# Substitutions in an antibody Fv against a DUF2480 family protein

The target is a bacterial DUF2480 family protein: MKTIFLDDFLINGILKEKAFNEKVNKLNWDEFIDKRVLIKGCTNVPVPTWAYLIITARLSQKAKRIYFGEIKRPIEIYNREKSND

The starting Fv, with each chain numbered sequentially: VH: QVQLVESGGGVVHPGRSLRLSCAASGFTFSNSHMHWVRQAPGKGLEWVAVIFAGDGEKYYGDSVKGRFTISRDNSKNTLYLQMHSLRAEDTAVYYCAKGGPYKSFFDDIDSRFKLDVWGQGTLVTVSS VL: QSVLTQPPSVSEAPRQRVTISCSGSSSDLMDDDINWYQQLPGKAPKLLIYYNNKRASGVSDRFSGSKSGTSASLAISGLQSEDEADYYCAAFEFLEGMAVFGTGTKVTVL

A model of the two together, with the target as the first chain:
Amino acid sequence: MKTIFLDDFLINGILKEKAFNEKVNKLNWDEFIDKRVLIKGCTNVPVPTWAYLIITARLSQKAKRIYFGEIKRPIEIYNREKSND
Amino acid sequence: QVQLVESGGGVVHPGRSLRLSCAASGFTFSNSHMHWVRQAPGKGLEWVAVIFAGDGEKYYGDSVKGRFTISRDNSKNTLYLQMHSLRAEDTAVYYCAKGGPYKSFFDDIDSRFKLDVWGQGTLVTVSS
Amino acid sequence: QSVLTQPPSVSEAPRQRVTISCSGSSSDLMDDDINWYQQLPGKAPKLLIYYNNKRASGVSDRFSGSKSGTSASLAISGLQSEDEADYYCAAFEFLEGMAVFGTGTKVTVL
């Protein structure tokens, strides 16, 4: 199980679209192949909808399952095996 | 080199409190997820609690939830277990164990339970 | 309640191979990576295998781990008297926020 912390993308407390996209393009998304992945939002600022959409789009190509929220009863948002039904 | 040393065990009556300490050395303590694991006499290993590096989230085994509190002092490289309302069933050797390090962006949750360093244990006996 | 079940004991002659099974009470528990710990008599536990099949530093290649479907396995080849210990599988059940140790297996060298 892997976690993506959106807090780690903040620059001076802000998610900036250009810097966010540059960082996303440099990360090794192959680490998520066939993994369960938790997307954890920011603690102190609201996360823009486009940031969640970009992360989810990247993960759906690699991950087995995608969850949103916290450890312990997160929300399942994607399951590759169910998408085959 | 990398070392964990537990202390604070002893004999206490049921209903009393006790605080265990674990002194850490030889690694970056603040970057490591830290655990308590116990073993009752003649029994297997039972996970007690974890405190994560990074966000500092805490999780507890069902048998101790609400009675035990895990904490850490990164300035002293020390992990703690505060135990309240002790019962005979809490009699065990208590081990401090080091989990894997926190990784920015893509943290591996499974690495948090990779317990690669253990202390020698401290005995807690709860008897009337 | 999530449980990792192991046989209570296994035994075999010196230089032979022994395997220890580890079965989860649910498929979600077995989706998590399995680690293995050795506890020599009177000693603290020691990490042997992590992430199902990776040996910890300094662990002999006589120890190997595998995971298939709903079951994990630890194998000890070339069995030696020094291998007499208790062995535990373990996982962190992240959907429940709990770590789980297996019931434990005592290995005896005949």
């Amino acid at each position: 199980m892997k976690t993506i912390f959106l807090d780690d993308f903040l620059i001076n407390g802000i998610l900036k679209e250009k810097a966010f996209n540059e960082k996303v393009n440099k990360l090794n998304w192959d680490e998520f192949i066939d993994k369960r992945v938790l997307i954890k939002g920011c603690t102190n600022v609201p996360v823009p909808t486009w940031a969640y959409l970009i992360i989810t789009a990247r993960l759906s190509q690699k991950a087995k399952r995608i969850y949103f929220g916290e450890i312990k009863r997160p929300i399942e948002i994607y399951n590759r095996e169910k998408s085959n039904d | 080199q990398v070392q964990l040393v537990e202390s604070g065990g002893g004999v206490v009556h049921p209903g009393r409190s006790l605080r265990l300490s674990c002194a850490a050395s030889g690694f970056t303590f603040s970057n490591s997820h830290m655990h308590w694991v116990r073993q009752a006499p003649g029994k297997g290993l039972e996970w007690v609690a974890v405190i994560f590096a990074g966000d500092g989230e805490k999780y507890y085994g069902d048998s101790v939830k609400g009675r035990f509190t895990i904490s850490r002092d990164n300035s002293k490289n020390t992990l703690y277990l505060q135990m309240h309302s002790l019962r005979a069933e809490d009699t065990a050797v208590y081990y401090c164990a080091k989990g894997g390090p926190y990784k920015s962006f893509f943290d591996d949750i499974d690495s948090r339970f990779k317990l690669d360093v253990w202390g020698q244990g401290t005995l807690v006996t709860v008897s009337s | 309640q999530s449980v990792l079940t192991q046989p209570p004991s296994v035994s075999e002659a010196p230089r032979q191979r022994v395997t220890i099974s580890c079965s989860g009470s649910s498929s979600d528990l077995m989706d998590d990576d399995i680690n293995w710990y050795q506890q020599l008599p009177g000693k603290a536990p020691k990490l042997l295998i992590y992430y199902n099949n990776k040996r910890a530093s300094g662990v002999s290649d006589r120890f190997s781990g595998s995971k298939s479907g709903t079951s994990a396995s630890l194998a000890i080849s070339g069995l030696q008297s020094e291998d007499e210990a208790d062995y535990y599988c373990a996982a962190f059940e992240f959907l429940e926020g709990m770590a789980v140790f297996g019931t434990g297996t005592k290995v005896t060298v005949l």

Every structure and binding effect here is a computational prediction, not a measurement.

## The heavy and light CDR3 loops

The first trial, light L95Y, leaves predicted affinity about where it was. Neither version has a reliably placed complex, so no contacts can be assigned to either side chain. The starting design remains the reference, meaning the best design so far, on which each trial is built.

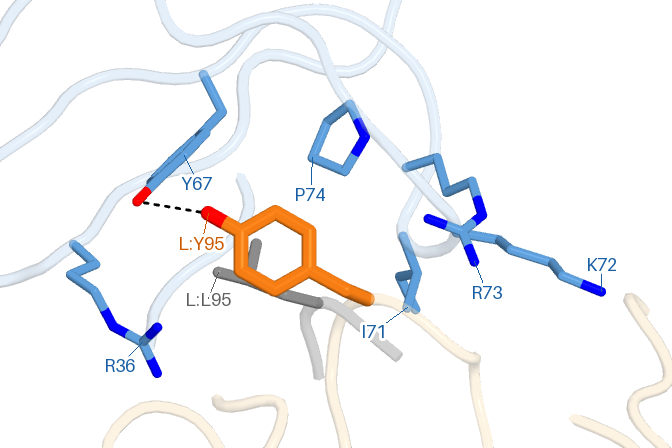
Light L95Y near target Ile71, Lys72 and Arg73, with the old side chain gray, the new one orange and target residues blue. Throughout, dashed lines are the polar contacts of just the one model drawn; only those that persist from model to model count as bonds in the text.

In this model, heavy K103P/S104A with light M98T appears to leave the Fv worse at binding. The set removes a charge, stiffens the heavy loop and shortens a light side chain, but without a dependable pose the cause is unknown.

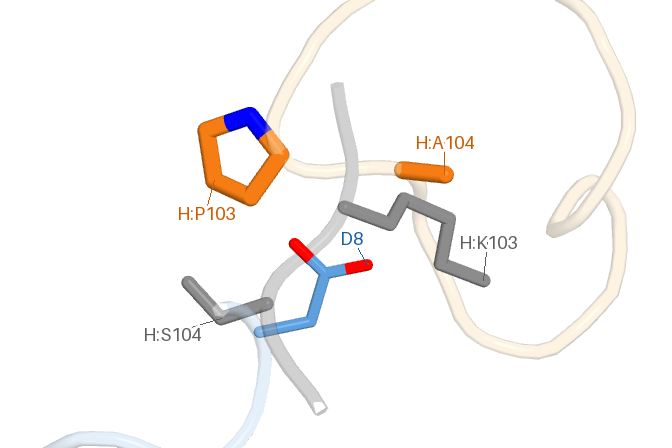
Heavy K103P/S104A near target Asp8, with the old binder laid onto the new pose.

For heavy F105S, the computed binding call is essentially unchanged. Losing the ring costs little in an Fv that has no settled position on the target anyway.

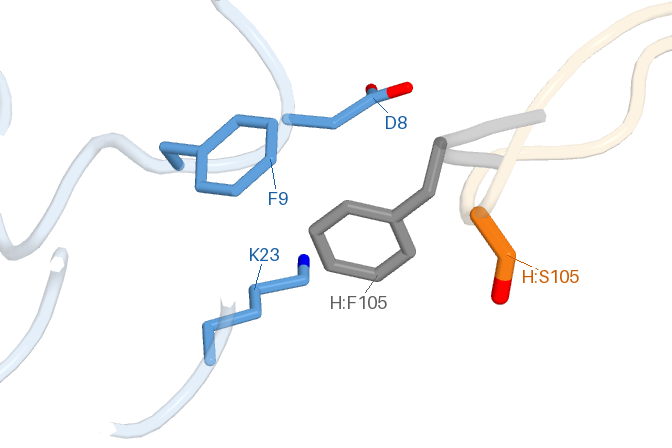
Heavy F105S beside target Asp8, Phe9 and Lys23.

With heavy Y102F/D107N and light F94Y, predicted affinity is diminished versus the reference. All three substitutions look conservative, and the uncertain pose gives no way to separate them.

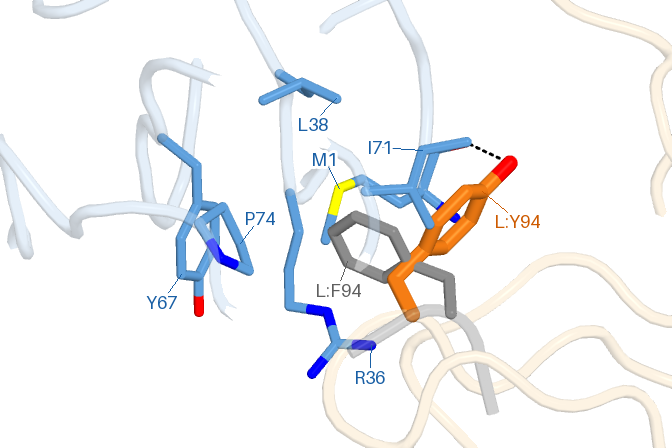
Light F94Y among target Met1, Leu38, Tyr67, Ile71 and Pro74.

The light G97W substitution decreases predicted affinity. Tryptophan may be too bulky for this part of the loop, though there are no trustworthy contacts to confirm that.

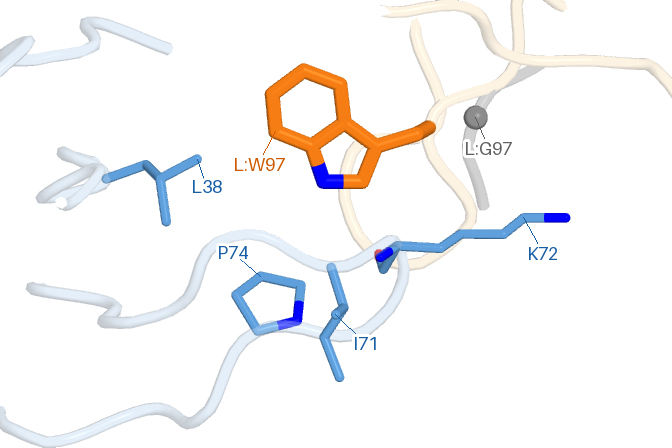
Light G97W near target Leu38, Ile71, Lys72 and Pro74.

Heavy F106V with light E96G/G97A appears to make the modelled Fv far better at binding, and becomes the reference. The complex now has a well-defined pose. Heavy Val106 sits against target Lys2, Leu27 and Phe32, a largely nonpolar surface that plausibly suits a compact, branched side chain. Light Ala97 rests on target Lys72, while light Gly96 has no consistent partner. This trial alone cannot say which substitution matters.

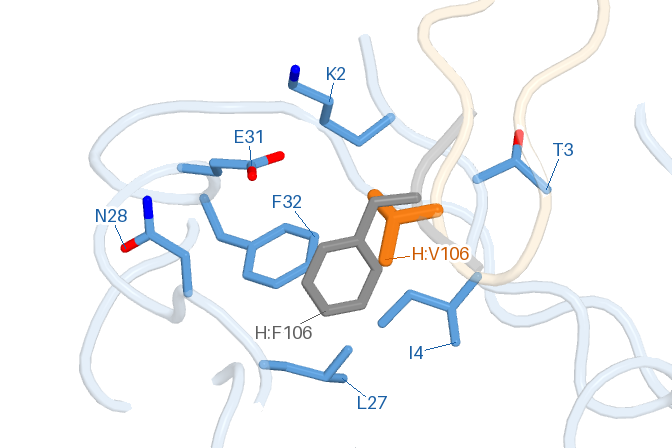
Heavy F106V with target Lys2, Ile4, Leu27 and Phe32.

## Heavy CDR3 and the target's N-terminal strand

For heavy Y59F/V106L/D108I, the computed call is greatly weakened binding, and the pose becomes uncertain. In the reference, heavy Tyr59 grazes target Ile71 and Lys72, and heavy Val106 and Asp108 both lie against target Lys2. Leucine may fit the valine's site poorly, or the lysine may need its acidic neighbor.

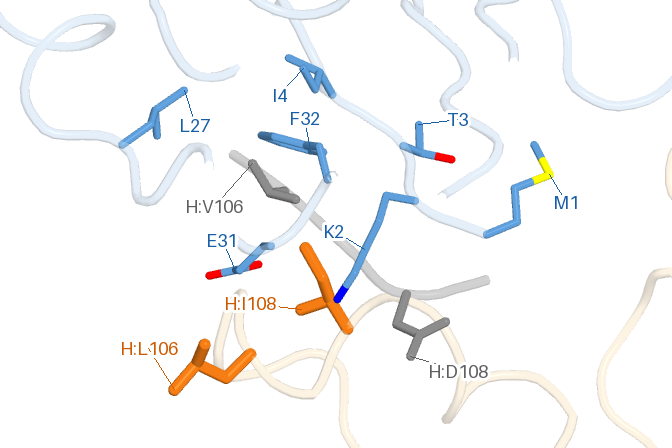
Heavy V106L/D108I laid onto the earlier pose, near target Lys2, Leu27 and Phe32.

With heavy D107N alone, predicted affinity is sharply diminished. Heavy Asp107 makes a backbone-to-backbone hydrogen bond with target Thr3 and leans on target Phe5, whereas the asparagine variant cannot be placed reliably. Asparagine could in principle make both contacts, so they do not explain the loss.

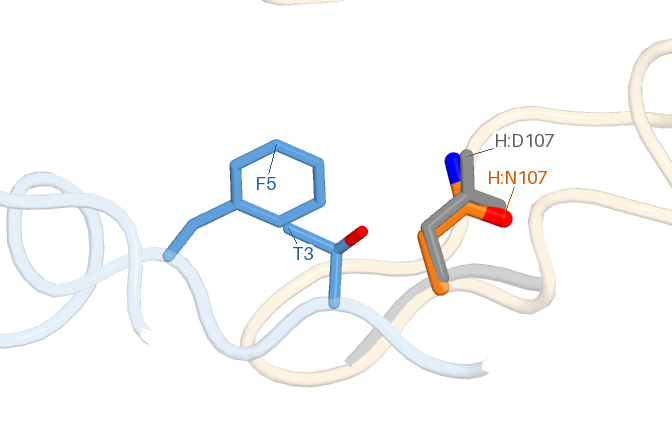
Heavy D107N beside target Thr3 and Phe5.

The heavy I109Y substitution decreases the Fv's expected affinity. Like isoleucine, tyrosine bonds to the backbone of target Met1 and packs against that residue, and it also reaches target Ile71. The extra contact does not pay, perhaps because a rigid aromatic ring fits here less well than an aliphatic chain.

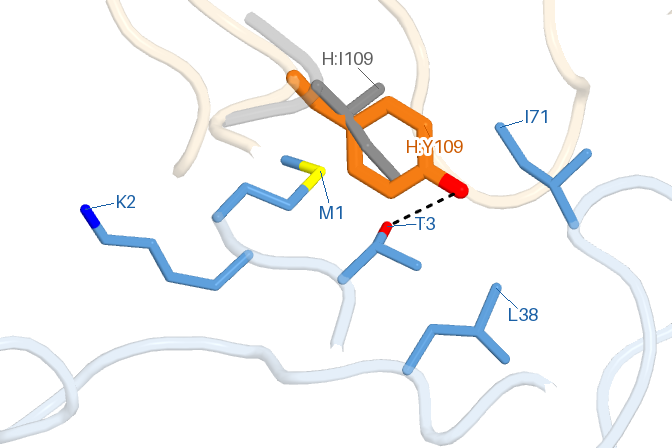
Heavy I109Y among target Met1, Thr3, Leu38 and Ile71.

## Heavy CDR3 and the surrounding loops

In this model, heavy Y59S/S104N with light D32N leaves the Fv far worse at binding, with no clear pose. Heavy Tyr59 only brushes target Ile71 and Lys72, as heavy Ser104 does target Asp8, but light Asp32 forms a salt bridge with target Arg36. Losing that charge pair is a plausible cause, though it is not tested alone.

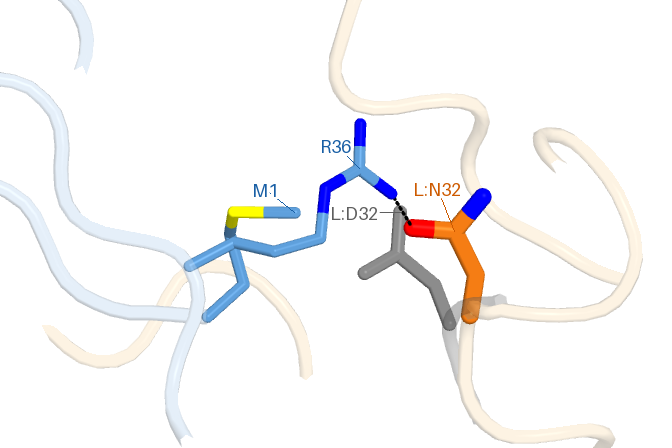
Light D32N beside target Met1 and Arg36.

The computed call for heavy S104A with light G96E/A97G is about unchanged, so the reference stays. Heavy Ala104 skims target Asp8 as serine did. Light Gly97 gives up alanine's packing on target Lys72, while light Glu96 gains a salt bridge and light Leu95 a backbone hydrogen bond, both with target Arg73. Both light positions are back to their starting residues at no evident cost, which points to heavy Val106 as the main source of the earlier gain.

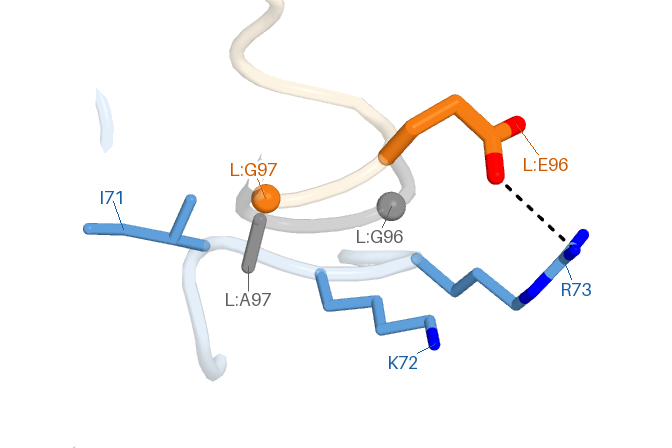
Light G96E/A97G with target Ile71, Lys72 and Arg73.

With heavy K103S/F105Y/D107N, predicted affinity falls far below the reference, and the pose is no longer reliable. In the reference, heavy Lys103 is marginal to the interface, while heavy Phe105 hydrogen-bonds through its backbone to target Phe5 and Asp8 and nestles against target Asp8, Phe9 and Lys23. Heavy D107N causes a large drop by itself, so little can be concluded about its companions.

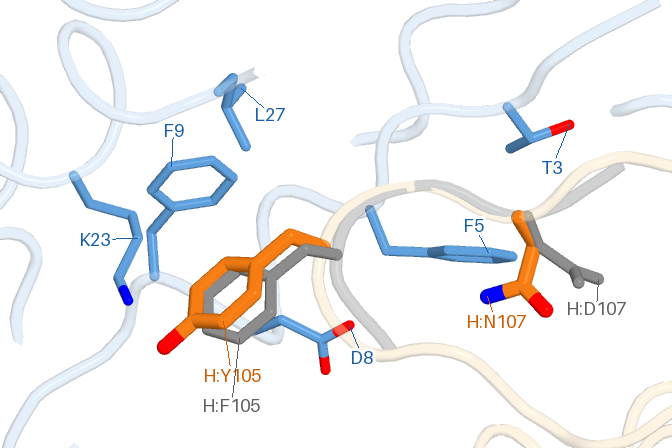
Heavy F105Y/D107N near target Thr3, Phe5, Phe9, Lys23 and Leu27.

The heavy E57S/F105Y/D107N combination greatly decreases predicted affinity and again unsettles the pose. Serine removes heavy Glu57's salt bridge with target Lys40, along with a possible repulsion from target Glu70. Heavy D107N masks whatever that trade is worth.

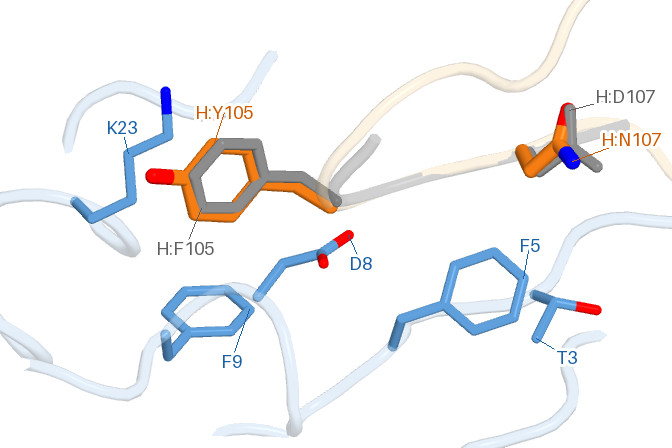
Heavy F105Y/D107N with target Thr3, Phe5, Asp8, Phe9 and Lys23.

Heavy Y59H/F105M/I109M appears to leave the modelled Fv worse at binding. Heavy His59 settles against target Lys72, heavy Met105 keeps phenylalanine's partners, and heavy Met109 holds target Met1 while adding Ile71. The contacts show no obvious defect, though flexible methionines may fill these sites less snugly than a ring and a branched chain.

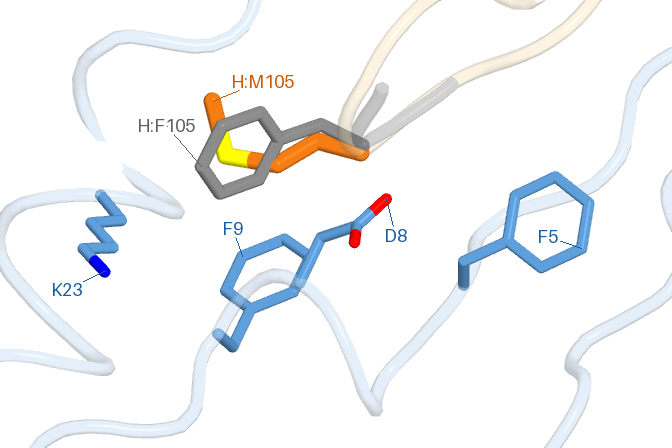
Heavy F105M among target Phe5, Asp8, Phe9 and Lys23.

For heavy S104P/F105Y/I109L, the computed call is improved binding, and all three substitutions are carried forward. Heavy Pro104 still only grazes target Asp8, and heavy Tyr105 keeps phenylalanine's backbone bonds and packing. Heavy Leu109 retains target Met1 and reaches Ile71, while heavy Arg112 now lies against target Phe5. Proline may preorganize the loop, tyrosine may suit a partly polar site, and leucine may fit more closely, but the credit cannot be divided.

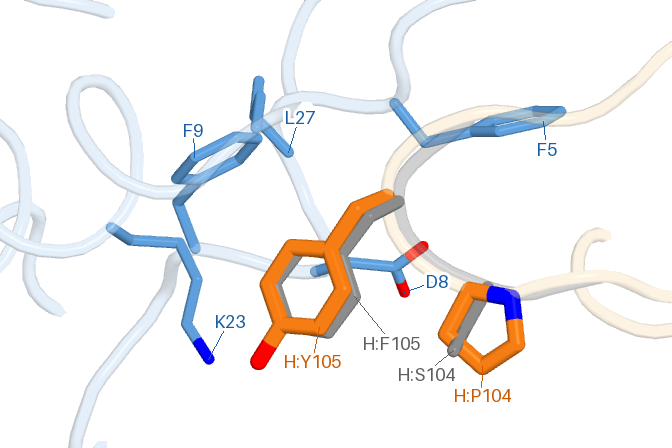
Heavy S104P/F105Y near target Phe5, Asp8, Phe9 and Lys23.

## The CDR3 loops around target Ile71 and Lys72

With light L95G, predicted affinity is greatly improved, making this the reference. Leucine made only glancing contact with target Lys72, whereas glycine forms a backbone-to-backbone hydrogen bond with target Ile71. Glycine's flexibility and lack of a side chain probably let the loop approach in the geometry this bond needs.

Contacts shift elsewhere too. Heavy Glu57 gains a hydrogen bond and packing with target Thr43, while heavy Asp55 loses its salt bridge with target Lys40 and nears the like-charged target Asp7. Heavy Tyr102 comes off target Phe5, and light Phe92 off target Ile71. The gains apparently outweigh these losses.

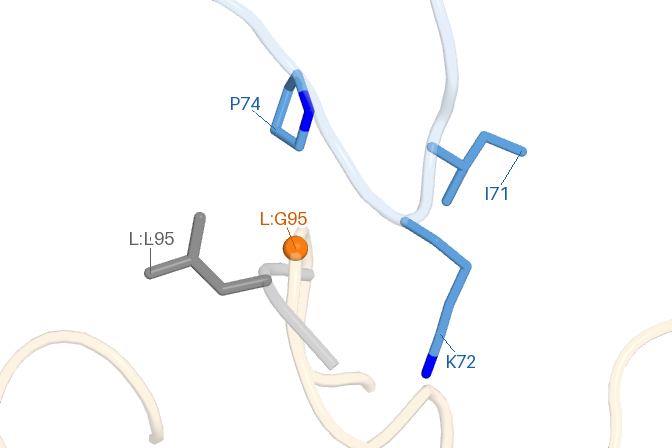
Light L95G near target Ile71, Lys72 and Pro74, with the old binder laid onto the new pose.

The light M98S substitution sharply decreases expected affinity. Methionine lies across target Ile71 and Lys72, while the short, polar serine holds no lasting contact, suggesting that nonpolar reach matters here. The shifts just seen at heavy Asp55, Glu57 and Tyr102 and light Phe92 all reverse, so light Met98 may help hold the arrangement that light Gly95 allows.

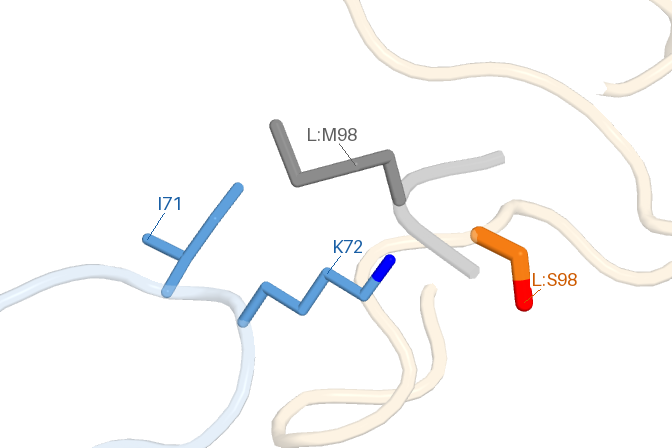
Light M98S beside target Ile71 and Lys72.

In this model, heavy D107S/L109I with light A97G leaves the Fv about as good at binding, and the reference stands. Heavy Ser107 and Ile109 keep their backbone bonds to target Thr3 and Met1, respectively, but both lose touch with target Phe5. Light Gly97 drops a faint contact with target Lys72, and heavy Pro104 now presses on target Asp8. A negative charge at heavy 107 thus seems dispensable in this background, which leaves the asparagine result unexplained.

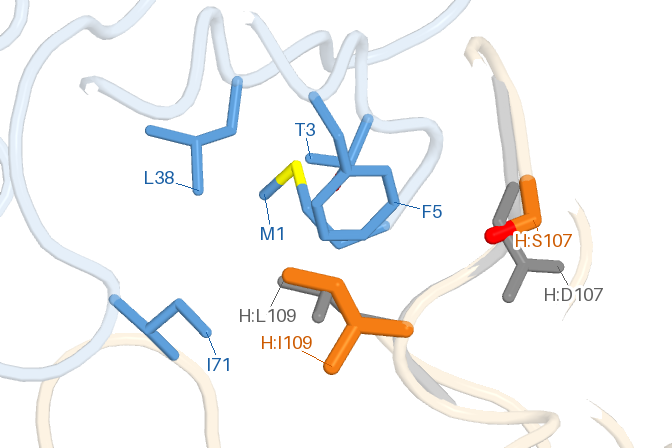
Heavy D107S/L109I with target Met1, Thr3, Phe5 and Ile71.

## The whole interface

The best design carries heavy S104P/F105Y/F106V/I109L and light L95G/E96G/G97A. It has a confidently modelled interface and is predicted to bind far better than the start.

Its sequence: VH: QVQLVESGGGVVHPGRSLRLSCAASGFTFSNSHMHWVRQAPGKGLEWVAVIFAGDGEKYYGDSVKGRFTISRDNSKNTLYLQMHSLRAEDTAVYYCAKGGPYKPYVDDLDSRFKLDVWGQGTLVTVSS VL: QSVLTQPPSVSEAPRQRVTISCSGSSSDLMDDDINWYQQLPGKAPKLLIYYNNKRASGVSDRFSGSKSGTSASLAISGLQSEDEADYYCAAFEFGGAMAVFGTGTKVTVL

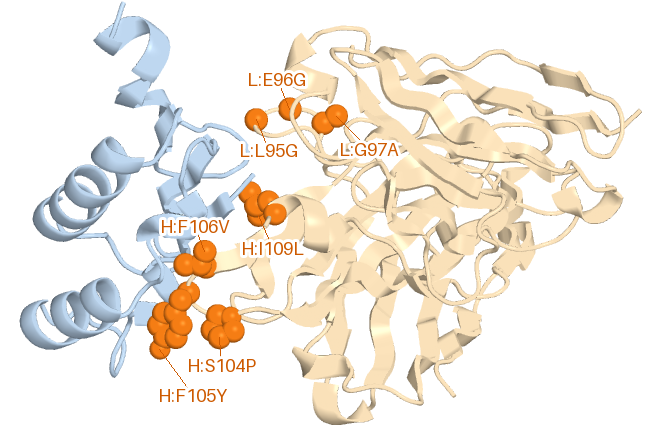
The final complex, with the target pale blue, the binder pale orange and side chains that differ from the start as orange spheres.

The predictions favor a heavy CDR3 that pairs with the target's N-terminal strand, the backbones of heavy 105, 107 and 109 bonding to target Phe5, Thr3 and Met1. The preferred side chains are an aromatic at heavy 105, a compact valine at heavy 106 facing target Leu27 and Phe32, aspartate or possibly serine at heavy 107, and a branched aliphatic at heavy 109.

Around target Ile71 and Lys72, they favor glycine at light 95 and a long nonpolar side chain at light 98, with light Phe94 covering the neighboring hydrophobic patch. The best model also pairs heavy Glu57 with target Lys40, heavy Asp108 with target Lys2, and light Asp31 and Asp32 with target Arg36, though none of these salt bridges is tested alone.

The clearest things to avoid, by these predictions, are asparagine at heavy 107 and serine at light 98, followed by tyrosine at heavy 109 and tryptophan at light 97.